The starting design is a 93-residue minibinder that lays its first helix and two strands against a GOLD domain-containing protein from Bacteroidota. All structures and outcomes here are computed predictions, not laboratory measurements.

Target sequence: MRNSYLIFALFAIFIMNNNAAKAQSGQELVDLCNIIADDATYLKDFQVKLDAAKPGEEKPNMKFSVVLSKSTQYRFSICNSKDYTGKAIVSLYDNNRLLGTNYLVATGKNYPFFDFKCQSTGVYHIFIDFKEGEQGLAVVLLSFVQKL

Starting design: MIPLKFLVFSNGEFVLKEYLVSEDLYNYILDNGKEYFEERREQMKNYFENKSGKSPEEVKALMEKYDELMEKLLAYYDKLKAERDRKQQEEQQ

In silico complex, binder last:
Amino acid sequence: MRNSYLIFALFAIFIMNNNAAKAQSGQELVDLCNIIADDATYLKDFQVKLDAAKPGEEKPNMKFSVVLSKSTQYRFSICNSKDYTGKAIVSLYDNNRLLGTNYLVATGKNYPFFDFKCQSTGVYHIFIDFKEGEQGLAVVLLSFVQKL
Amino acid sequence: MIPLKFLVFSNGEFVLKEYLVSEDLYNYILDNGKEYFEERREQMKNYFENKSGKSPEEVKALMEKYDELMEKLLAYYDKLKAERDRKQQEEQQ
């Protein structure tokens, strides 16, 4: 693996932007996700790697919290790593009320993104797991679309 | 940083655009892009059909434009991959 790490280090030392191959895979997904979300302005990314669910156990998940502003349209974009079969499901809540998701339960189908028109400034919760509890690596990208 | 074209949805239409990307992303796309974008195509079609508010005729037109441009993009990636692989083979000899 090529690594360039410390540009202010001595000349004999590789300058490394990332060390582990898996960490660079995550950043590669962020960069890709940002490119394909071309119409929206990057705000934050969430890199999620979860193991496969064990039989009889609840699916692994990650939770994040963000502050979103009223009168603003946001986009949550989902980019799954091809190295794993898991497809990320993102669910947005203000407390326990579901406000948005990239997953249509009736058909079992995923979407590549969903938008959220925020009507109240406050803390929102992002819940991420993988469809059917499969092992996965994904990036969820939070972007600004427009003022409302 | 290496220039690489992508198919993006910009201002209501699909277009090809060029971006400067890292060597790692460049190689990832050349090795995995076809399978990655084939899966993503189905997700986008599902979105346009179910969440966009577009008519079936509008969805059909959008997906036909996507498929036209993606065919050109994948051919472009194939040429770049072949050139990269040939150069790597020459450097190892």
């Amino acid at each position: 693996m090529r690594n360039s790490y410390l540009i202010f280090a001595l000349f004999a030392i590789f300058i490394m932007n990332n060390n582990a191959a898996k960490a660079q895979s995550g950043q590669e997904l962020v960069d890709l996700c940002n490119i394909i979300a071309d119409d929206a302005t990057y705000l934050k990314d969430f890199q999620v790697k979860l193991d496969a669910a064990k039989p009889g156990e609840e699916k692994p998940n990650m939770k994040f919290s963000v502050v979103l502003s009223k009168s603003t349209q946001y986009r949550f974009s989902i980019c799954n790593s091809k190295d794993y079969t898991g497809k990320a499901i993102v669910s947005l809540y203000d407390n326990n009320r579901l406000l948005g998701t990239n997953y249509l339960v009736a058909t079992g189908k995923n979407y590549p993104f969903f938008d959220f028109k925020c009507q109240s400034t406050g803390v929102y919760h992002i819940f991420i797991d993988f469809k059917e509890g499969e092992q996965g690596l994904a990036v969820v990208l939070l972007s600004f679309v427009q003022k409302l | 940083m290496i220039p690489l074209k992508f198919l993006v949805f910009s201002n209501g239409e699909f277009v090809l655009k060029e971006y400067l990307v890292s060597e790692d992303l460049y190689n990832y796309i050349l090795d995995n892009g076809k399978e990655y974008f084939e899966e993503r195509r189905e997700q986008m079609k599902n979105y346009f059909e179910n969440k966009s508010g577009k008519s079936p005729e509008e969805v059909k037109a959008l997906m036909e434009k996507y498929d036209e441009l993606m065919e050109k993009l994948l051919a472009y990636y194939d040429k770049l991959k072949a050139e990269r692989d040939r150069k790597q083979q020459e450097e190892q000899q």

Binder residues F6, V8, Y19, L25, I29, Y36 and R40 cover a hydrophobic helical patch formed by the target's L32, I35 and I36, flanked by its acidic E28, D31, D38 and D39. The binder's first helix continues past target K82 and K87, and its residues 43 to 51 lie along the target's K109 to F113.

## E23W and E35M

Consider E23W with E35M: predicted affinity is lower than that of the starting design. Binder position 23 makes no stable contact before or after. Methionine 35 still rests against target K82 but cannot form the glutamate's salt bridge. Binder R40 also loses a hydrogen bond to the target's I78 backbone, while binder N46 gains one to target K109. The loss cannot be assigned to either mutation alone.

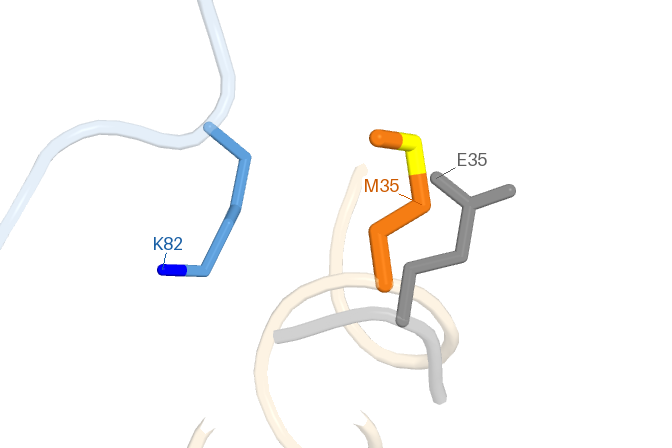
E35M beside target K82, with the old side chain gray, the new one orange and the target's residues blue. In every panel, a dashed line is a polar contact in that particular model; only those that persist from model to model count as bonds in the text.

## L25E and I29D

With L25E and I29D, the binder is predicted to bind far worse. Both original helix residues touch target L32, and L25 also meets target D31. The mutant cannot be placed reliably, so its contacts are unknown. Two carboxylates are probably a poor match for a hydrophobic patch with acidic edges.

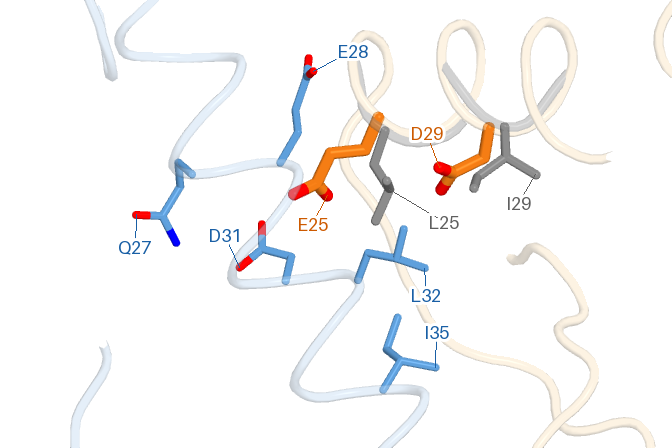
L25E and I29D, superimposed on the earlier pose, near target Q27, E28, D31, L32 and I35.

## S10T and G12E

For S10T with G12E, binding is expected to hold, and neither is kept. On the binder's first strand, threonine preserves the serine's hydrogen bond to target D39 and adds one to target D38, with no evident benefit. Binder loop position 12 has no lasting contact in either form.

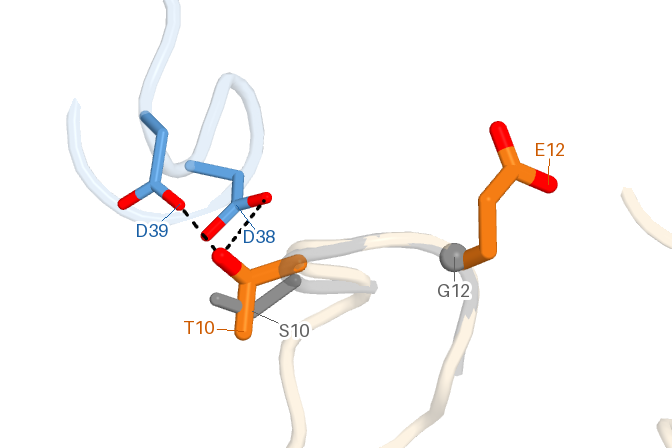
S10T and G12E with target D38 and D39.

## F9Y, Y19I and Y47M

The prediction for F9Y, Y19I and Y47M is a setback. Binder position 9 only grazes the target either way. Isoleucine 19, on the second strand, stays against target I35 but lacks the hydroxyl that bonded to target D38. Methionine 47 keeps contact with target Y111 and F113 and adds P112, while binder N50 leaves Y111. Losing either aromatic ring could be the cause.

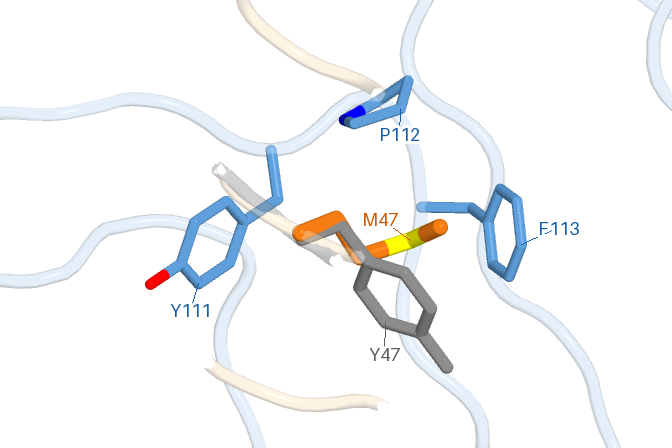
Y47M with target Y111, P112 and F113.

## E35Q and Q43R

Consider E35Q with Q43R: predicted affinity drops sharply. In the starting helix, E35 pairs with target K82 and Q43 lies against target N110, Y111 and P112. No dependable bound structure emerges for the mutant. A long, positive arginine may fit badly near the target's lysines, but there are no new contacts to check that against.

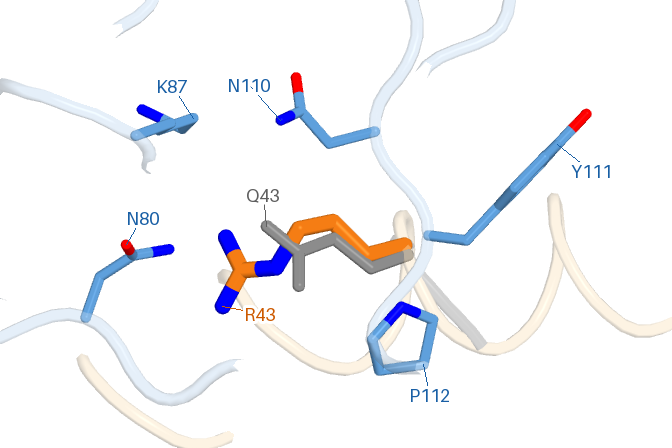
Q43R, superimposed on the earlier pose, with target N80, K87, N110, Y111 and P112.

## D24S

As for D24S, the binder is predicted to bind better, and this mutant becomes the best design so far. The aspartate, early in the binder's first helix, holds a negative charge close to target E28. Serine keeps the contact and forms a hydrogen bond to that glutamate. The gain plausibly comes from replacing repulsion with a small, neutral donor.

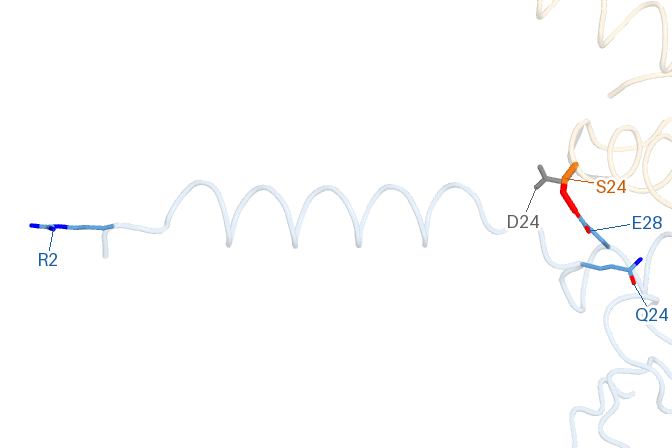
D24S with target R2, Q24 and E28.

## Y47V

For Y47V, binding is expected to fall steeply. The binder's tyrosine lies on target Y111 and F113. Valine touches both, and P112 too, but is much smaller and less suited to a helix. Binder S10, L25 and Q43 also lose contacts with target D39, L32 and Y111, respectively. This suggests that a broad ring at position 47 helps seat the whole binder.

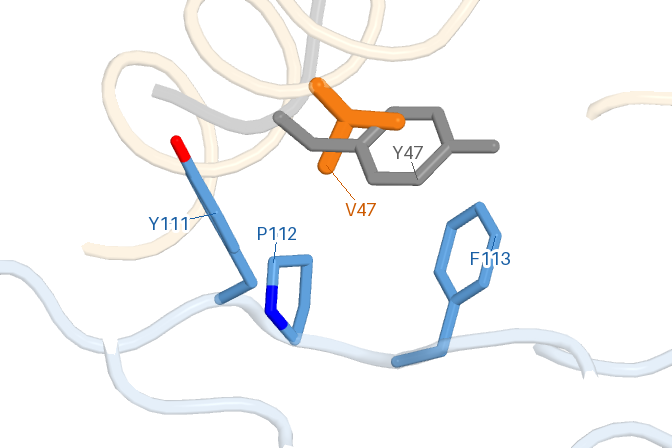
Y47V with target Y111, P112 and F113.

## N50D

N50D is a predicted improvement and joins D24S in the best design so far. The binder's asparagine simply rests on target Y111. Aspartate, nearly the same shape, keeps that contact and adds a hydrogen bond to Y111 and a salt bridge to target K109. These appear to outweigh two losses: binder R40's bond to the target's I78 backbone and binder Y47's contact with Y111.

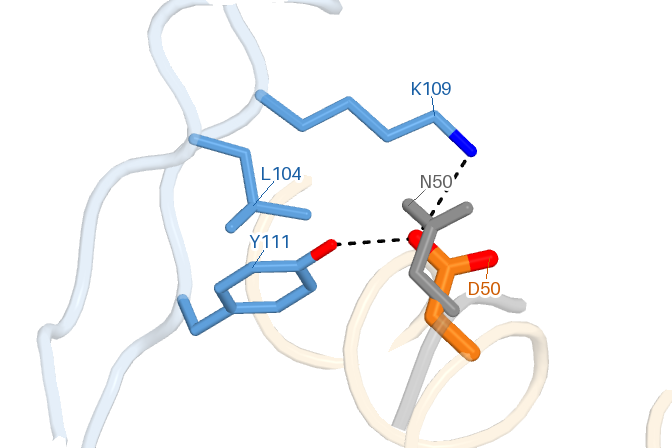
N50D with target L104, K109 and Y111.

## S10K and E35K

Consider S10K with E35K: predicted affinity rises, and both are carried forward. Lysine 10 exchanges a hydrogen bond to target D39 for a salt bridge to target D38, a natural match for this acidic loop. Binder E35 by now touches target K82 without a salt bridge, and lysine keeps that contact despite its like charge.

Among other shifts, binder E39 trades its salt bridge to target K87 for a hydrogen bond to target N80, and binder N11 loses its backbone bond to target D39. The new charge pair may explain the gain, but neither mutation is tested alone.

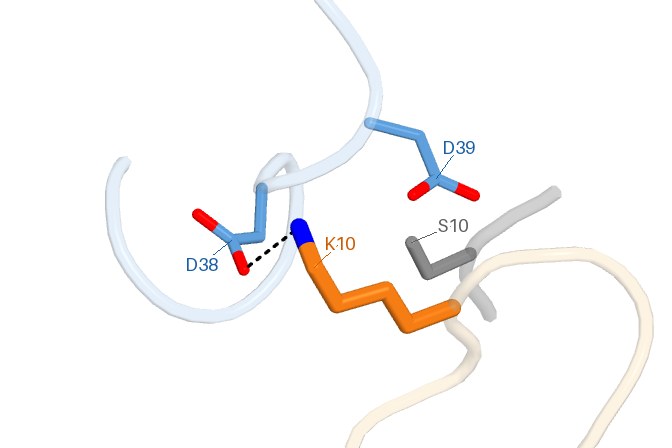
S10K with target D38 and D39.

## Y36L

With Y36L, the binder is predicted to bind about as well as before, and the tyrosine stays. Leucine, midway along the binder's first helix, keeps target L32 and touches target K82 in place of target I36. A smaller hydrophobic side chain seems sufficient here.

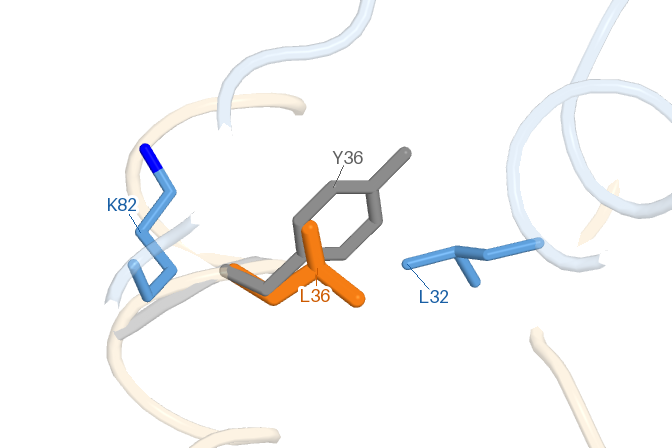
Y36L with target L32 and K82, the old binder superimposed on the new pose.

## Y19K

For Y19K, binding is expected to fall. Lysine still touches target I35 and turns the hydrogen bond with target D38 into a salt bridge. Contacts shift along the binder's helix too: Y28 and N32 let go of target K82 while Y36 picks it up. An exposed salt bridge may not repay the loss of a ring over the hydrophobic patch.

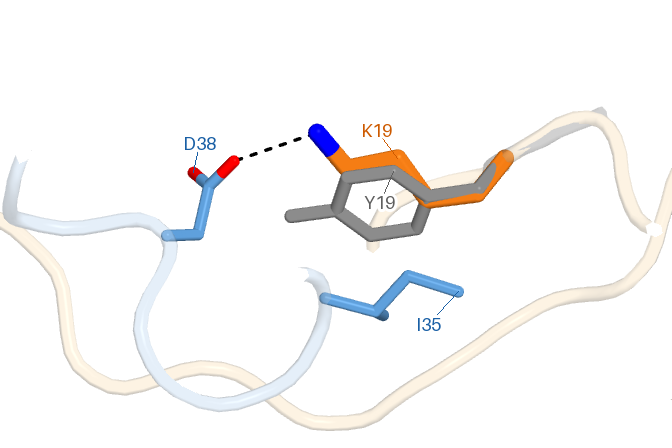
Y19K with target I35 and D38, the old binder superimposed on the new pose.

## Y19K, Y36L and Y47F

Together, Y19K, Y36L and Y47F are computed to be a neutral change, and none is kept. Lysine 19 touches target I35 with no bond to D38, and leucine 36 keeps target L32 but loses target I36. Phenylalanine 47 covers target P112 and F113 as tyrosine does, suggesting that the hydroxyl is dispensable. The contacts do not explain why the cost of Y19K disappears here.

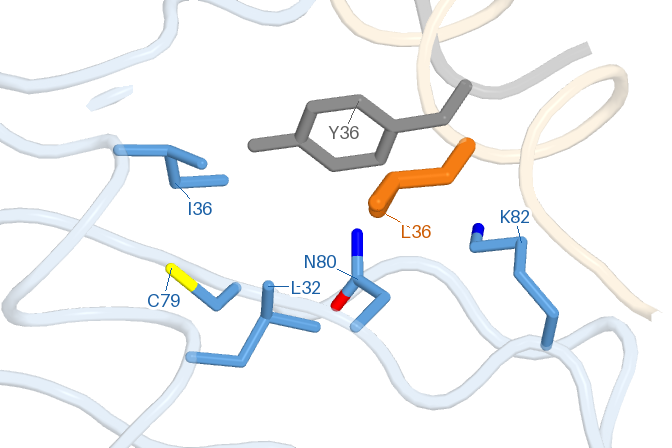
Y36L with target L32, I36, C79, N80 and K82.

## N46Y

Consider N46Y: predicted affinity is essentially unchanged, so the asparagine stays. Both side chains reach from the binder's helix to target K109 and Y111. Tyrosine gives up a hydrogen bond to the target's N110 backbone, while binder E42 gains a salt bridge to target K87. These changes may offset each other.

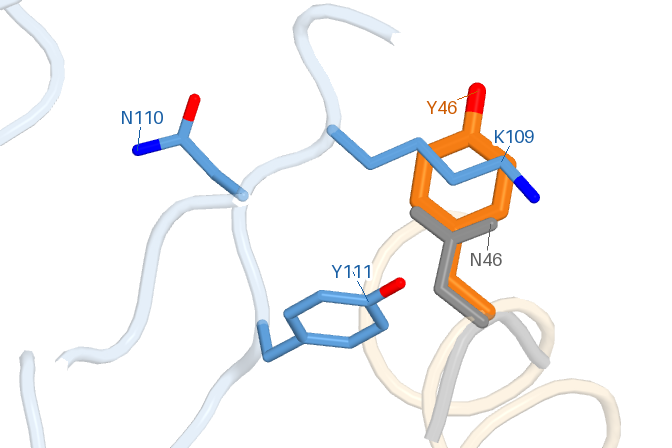
N46Y with target K109, N110 and Y111.

## I29V, Y36I and K51I

As for I29V, Y36I and K51I, the binder is predicted to bind better, and all three helix mutations enter the best design so far. The shorter valine 29 now only brushes target L32. Isoleucine 36 keeps L32 and moves from target I36 to K82, which binder E39 now also touches. Isoleucine 51 takes the lysine's place against target Y111, offering the ring a nonpolar partner. A better overall fit is plausible, but no single mutation can be credited.

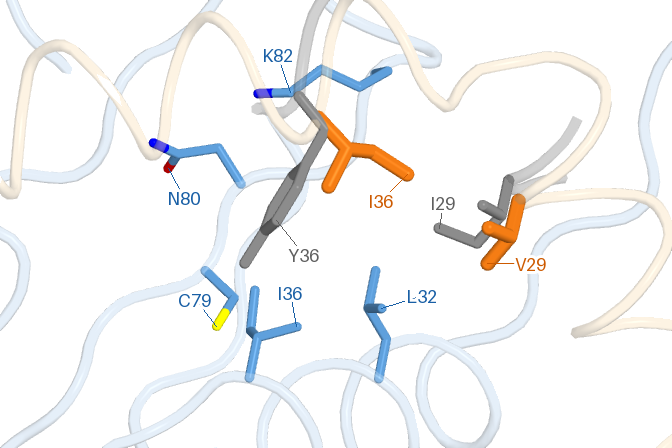
Y36I and I29V with target L32, I36, C79, N80 and K82.

## R40Q, I51K and Q89A

For R40Q, I51K and Q89A, binding is expected to hold, and none is adopted. Glutamine 40 loses the arginine's hydrogen bond to the backbone of target I36 and most of its packing there. Lysine 51 still meets target Y111, and position 89, on the binder's second helix, makes no stable contact. Unless effects cancel, neither R40 nor I51 is essential to the binder.

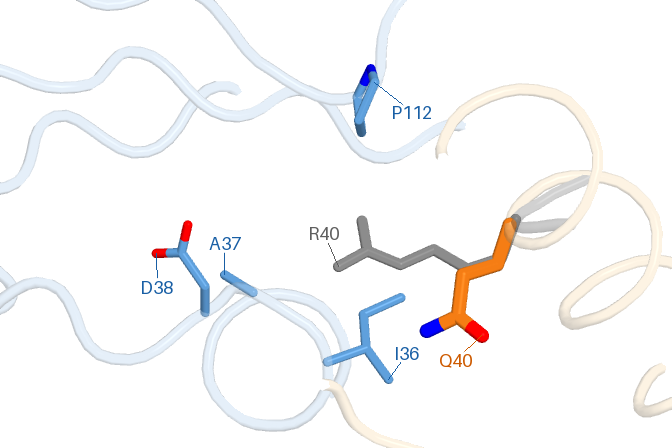
R40Q with target I36, A37, D38 and P112.

## K35P and Q43E

K35P with Q43E is predicted to be neutral and is not carried forward. Proline maintains the contact with target K82, although it usually strains a helix. Glutamate 43 keeps target Y111 and P112 and adds N110, while binder L25 slips off target L32. Glutamate's close resemblance in shape to glutamine may be why it is tolerated.

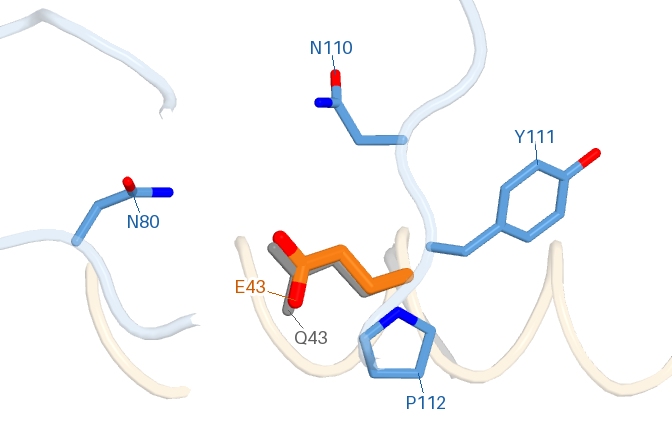
Q43E with target N80, N110, Y111 and P112.

## Y28Q

Consider Y28Q: predicted affinity stays about level, and the tyrosine is retained. Both side chains touch target Q24, but the hydrogen bond moves from the target's backbone at K82 to its backbone at K22. Binder L25 also loses contact with target E28. One polar contact seems able to replace another at this helix position.

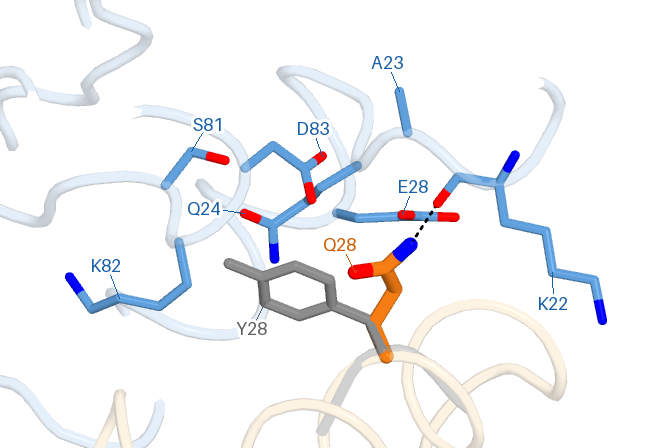
Y28Q with target K22, A23, Q24, E28, S81, K82 and D83.

## R40D, Q43Y and N46T

With R40D, Q43Y and N46T, the binder is predicted to bind far worse. Aspartate 40 hardly reaches target I36 and loses the backbone bond there. Tyrosine 43 keeps target P112 and bonds to N80 but leaves Y111. Threonine 46 keeps target K109 and Y111 without the N110 backbone bond. Binder S24 and L25 lose packing as well. Other mutants tolerate losing either backbone bond, so the cause may be the combined losses, the bulk at 43, or a new negative charge near target D38.

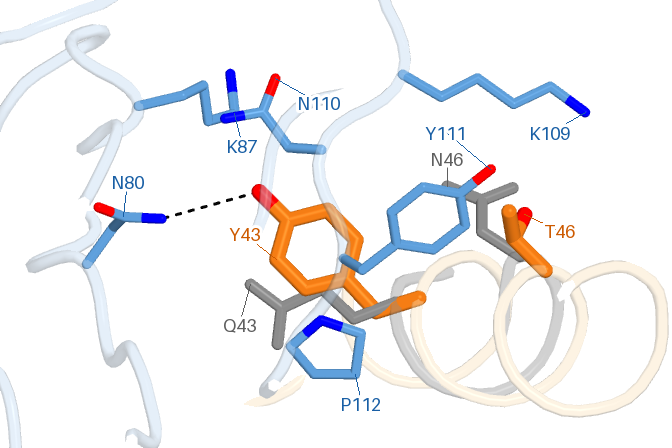
Q43Y and N46T with target N80, K87, K109, N110, Y111 and P112.

## The resulting design

The best design overall carries S10K, D24S, I29V, E35K, Y36I, N50D and K51I. It is predicted to bind far better than the start, with a confidently modelled interface.

Final sequence: MIPLKFLVFKNGEFVLKEYLVSESLYNYVLDNGKKIFEERREQMKNYFEDISGKSPEEVKALMEKYDELMEKLLAYYDKLKAERDRKQQEEQQ

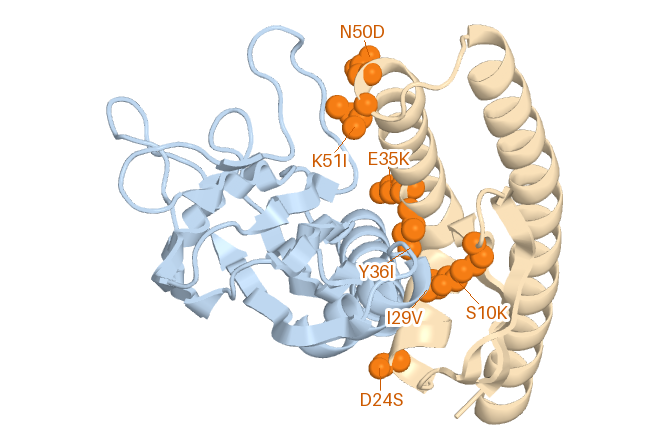
The final complex, with the target pale blue, the binder pale orange and side chains that differ from the start as orange spheres.

## What this target wants

The predictions favor hydrophobic cover on two target patches. Binder F6, V8, Y19, L25 and I36 cover the target's L32 and I35. An aliphatic side chain serves at binder position 36, while tyrosine is the safer choice at 19. On the target's Y111 to F113, binder Q43, M44, N46, Y47 and I51 carry the contact, with an aromatic ring preferred at 47 and a glutamine-sized side chain at 43.

Around these patches, the favored binder residues complement the target's charges: a neutral donor at 24 beside target E28, an aspartate at 50 for target K109 and Y111, and possibly a lysine at 10 for target D38. Binder positions 28, 35, 40, 46 and 51 each tolerate some substitution.

The predictions argue against shrinking binder residue 47 to valine, placing acids at 25 and 29 together, or trading the ring at 19 for a salt bridge alone. Bulky residues at 43 also look risky, although they appear only alongside other mutations.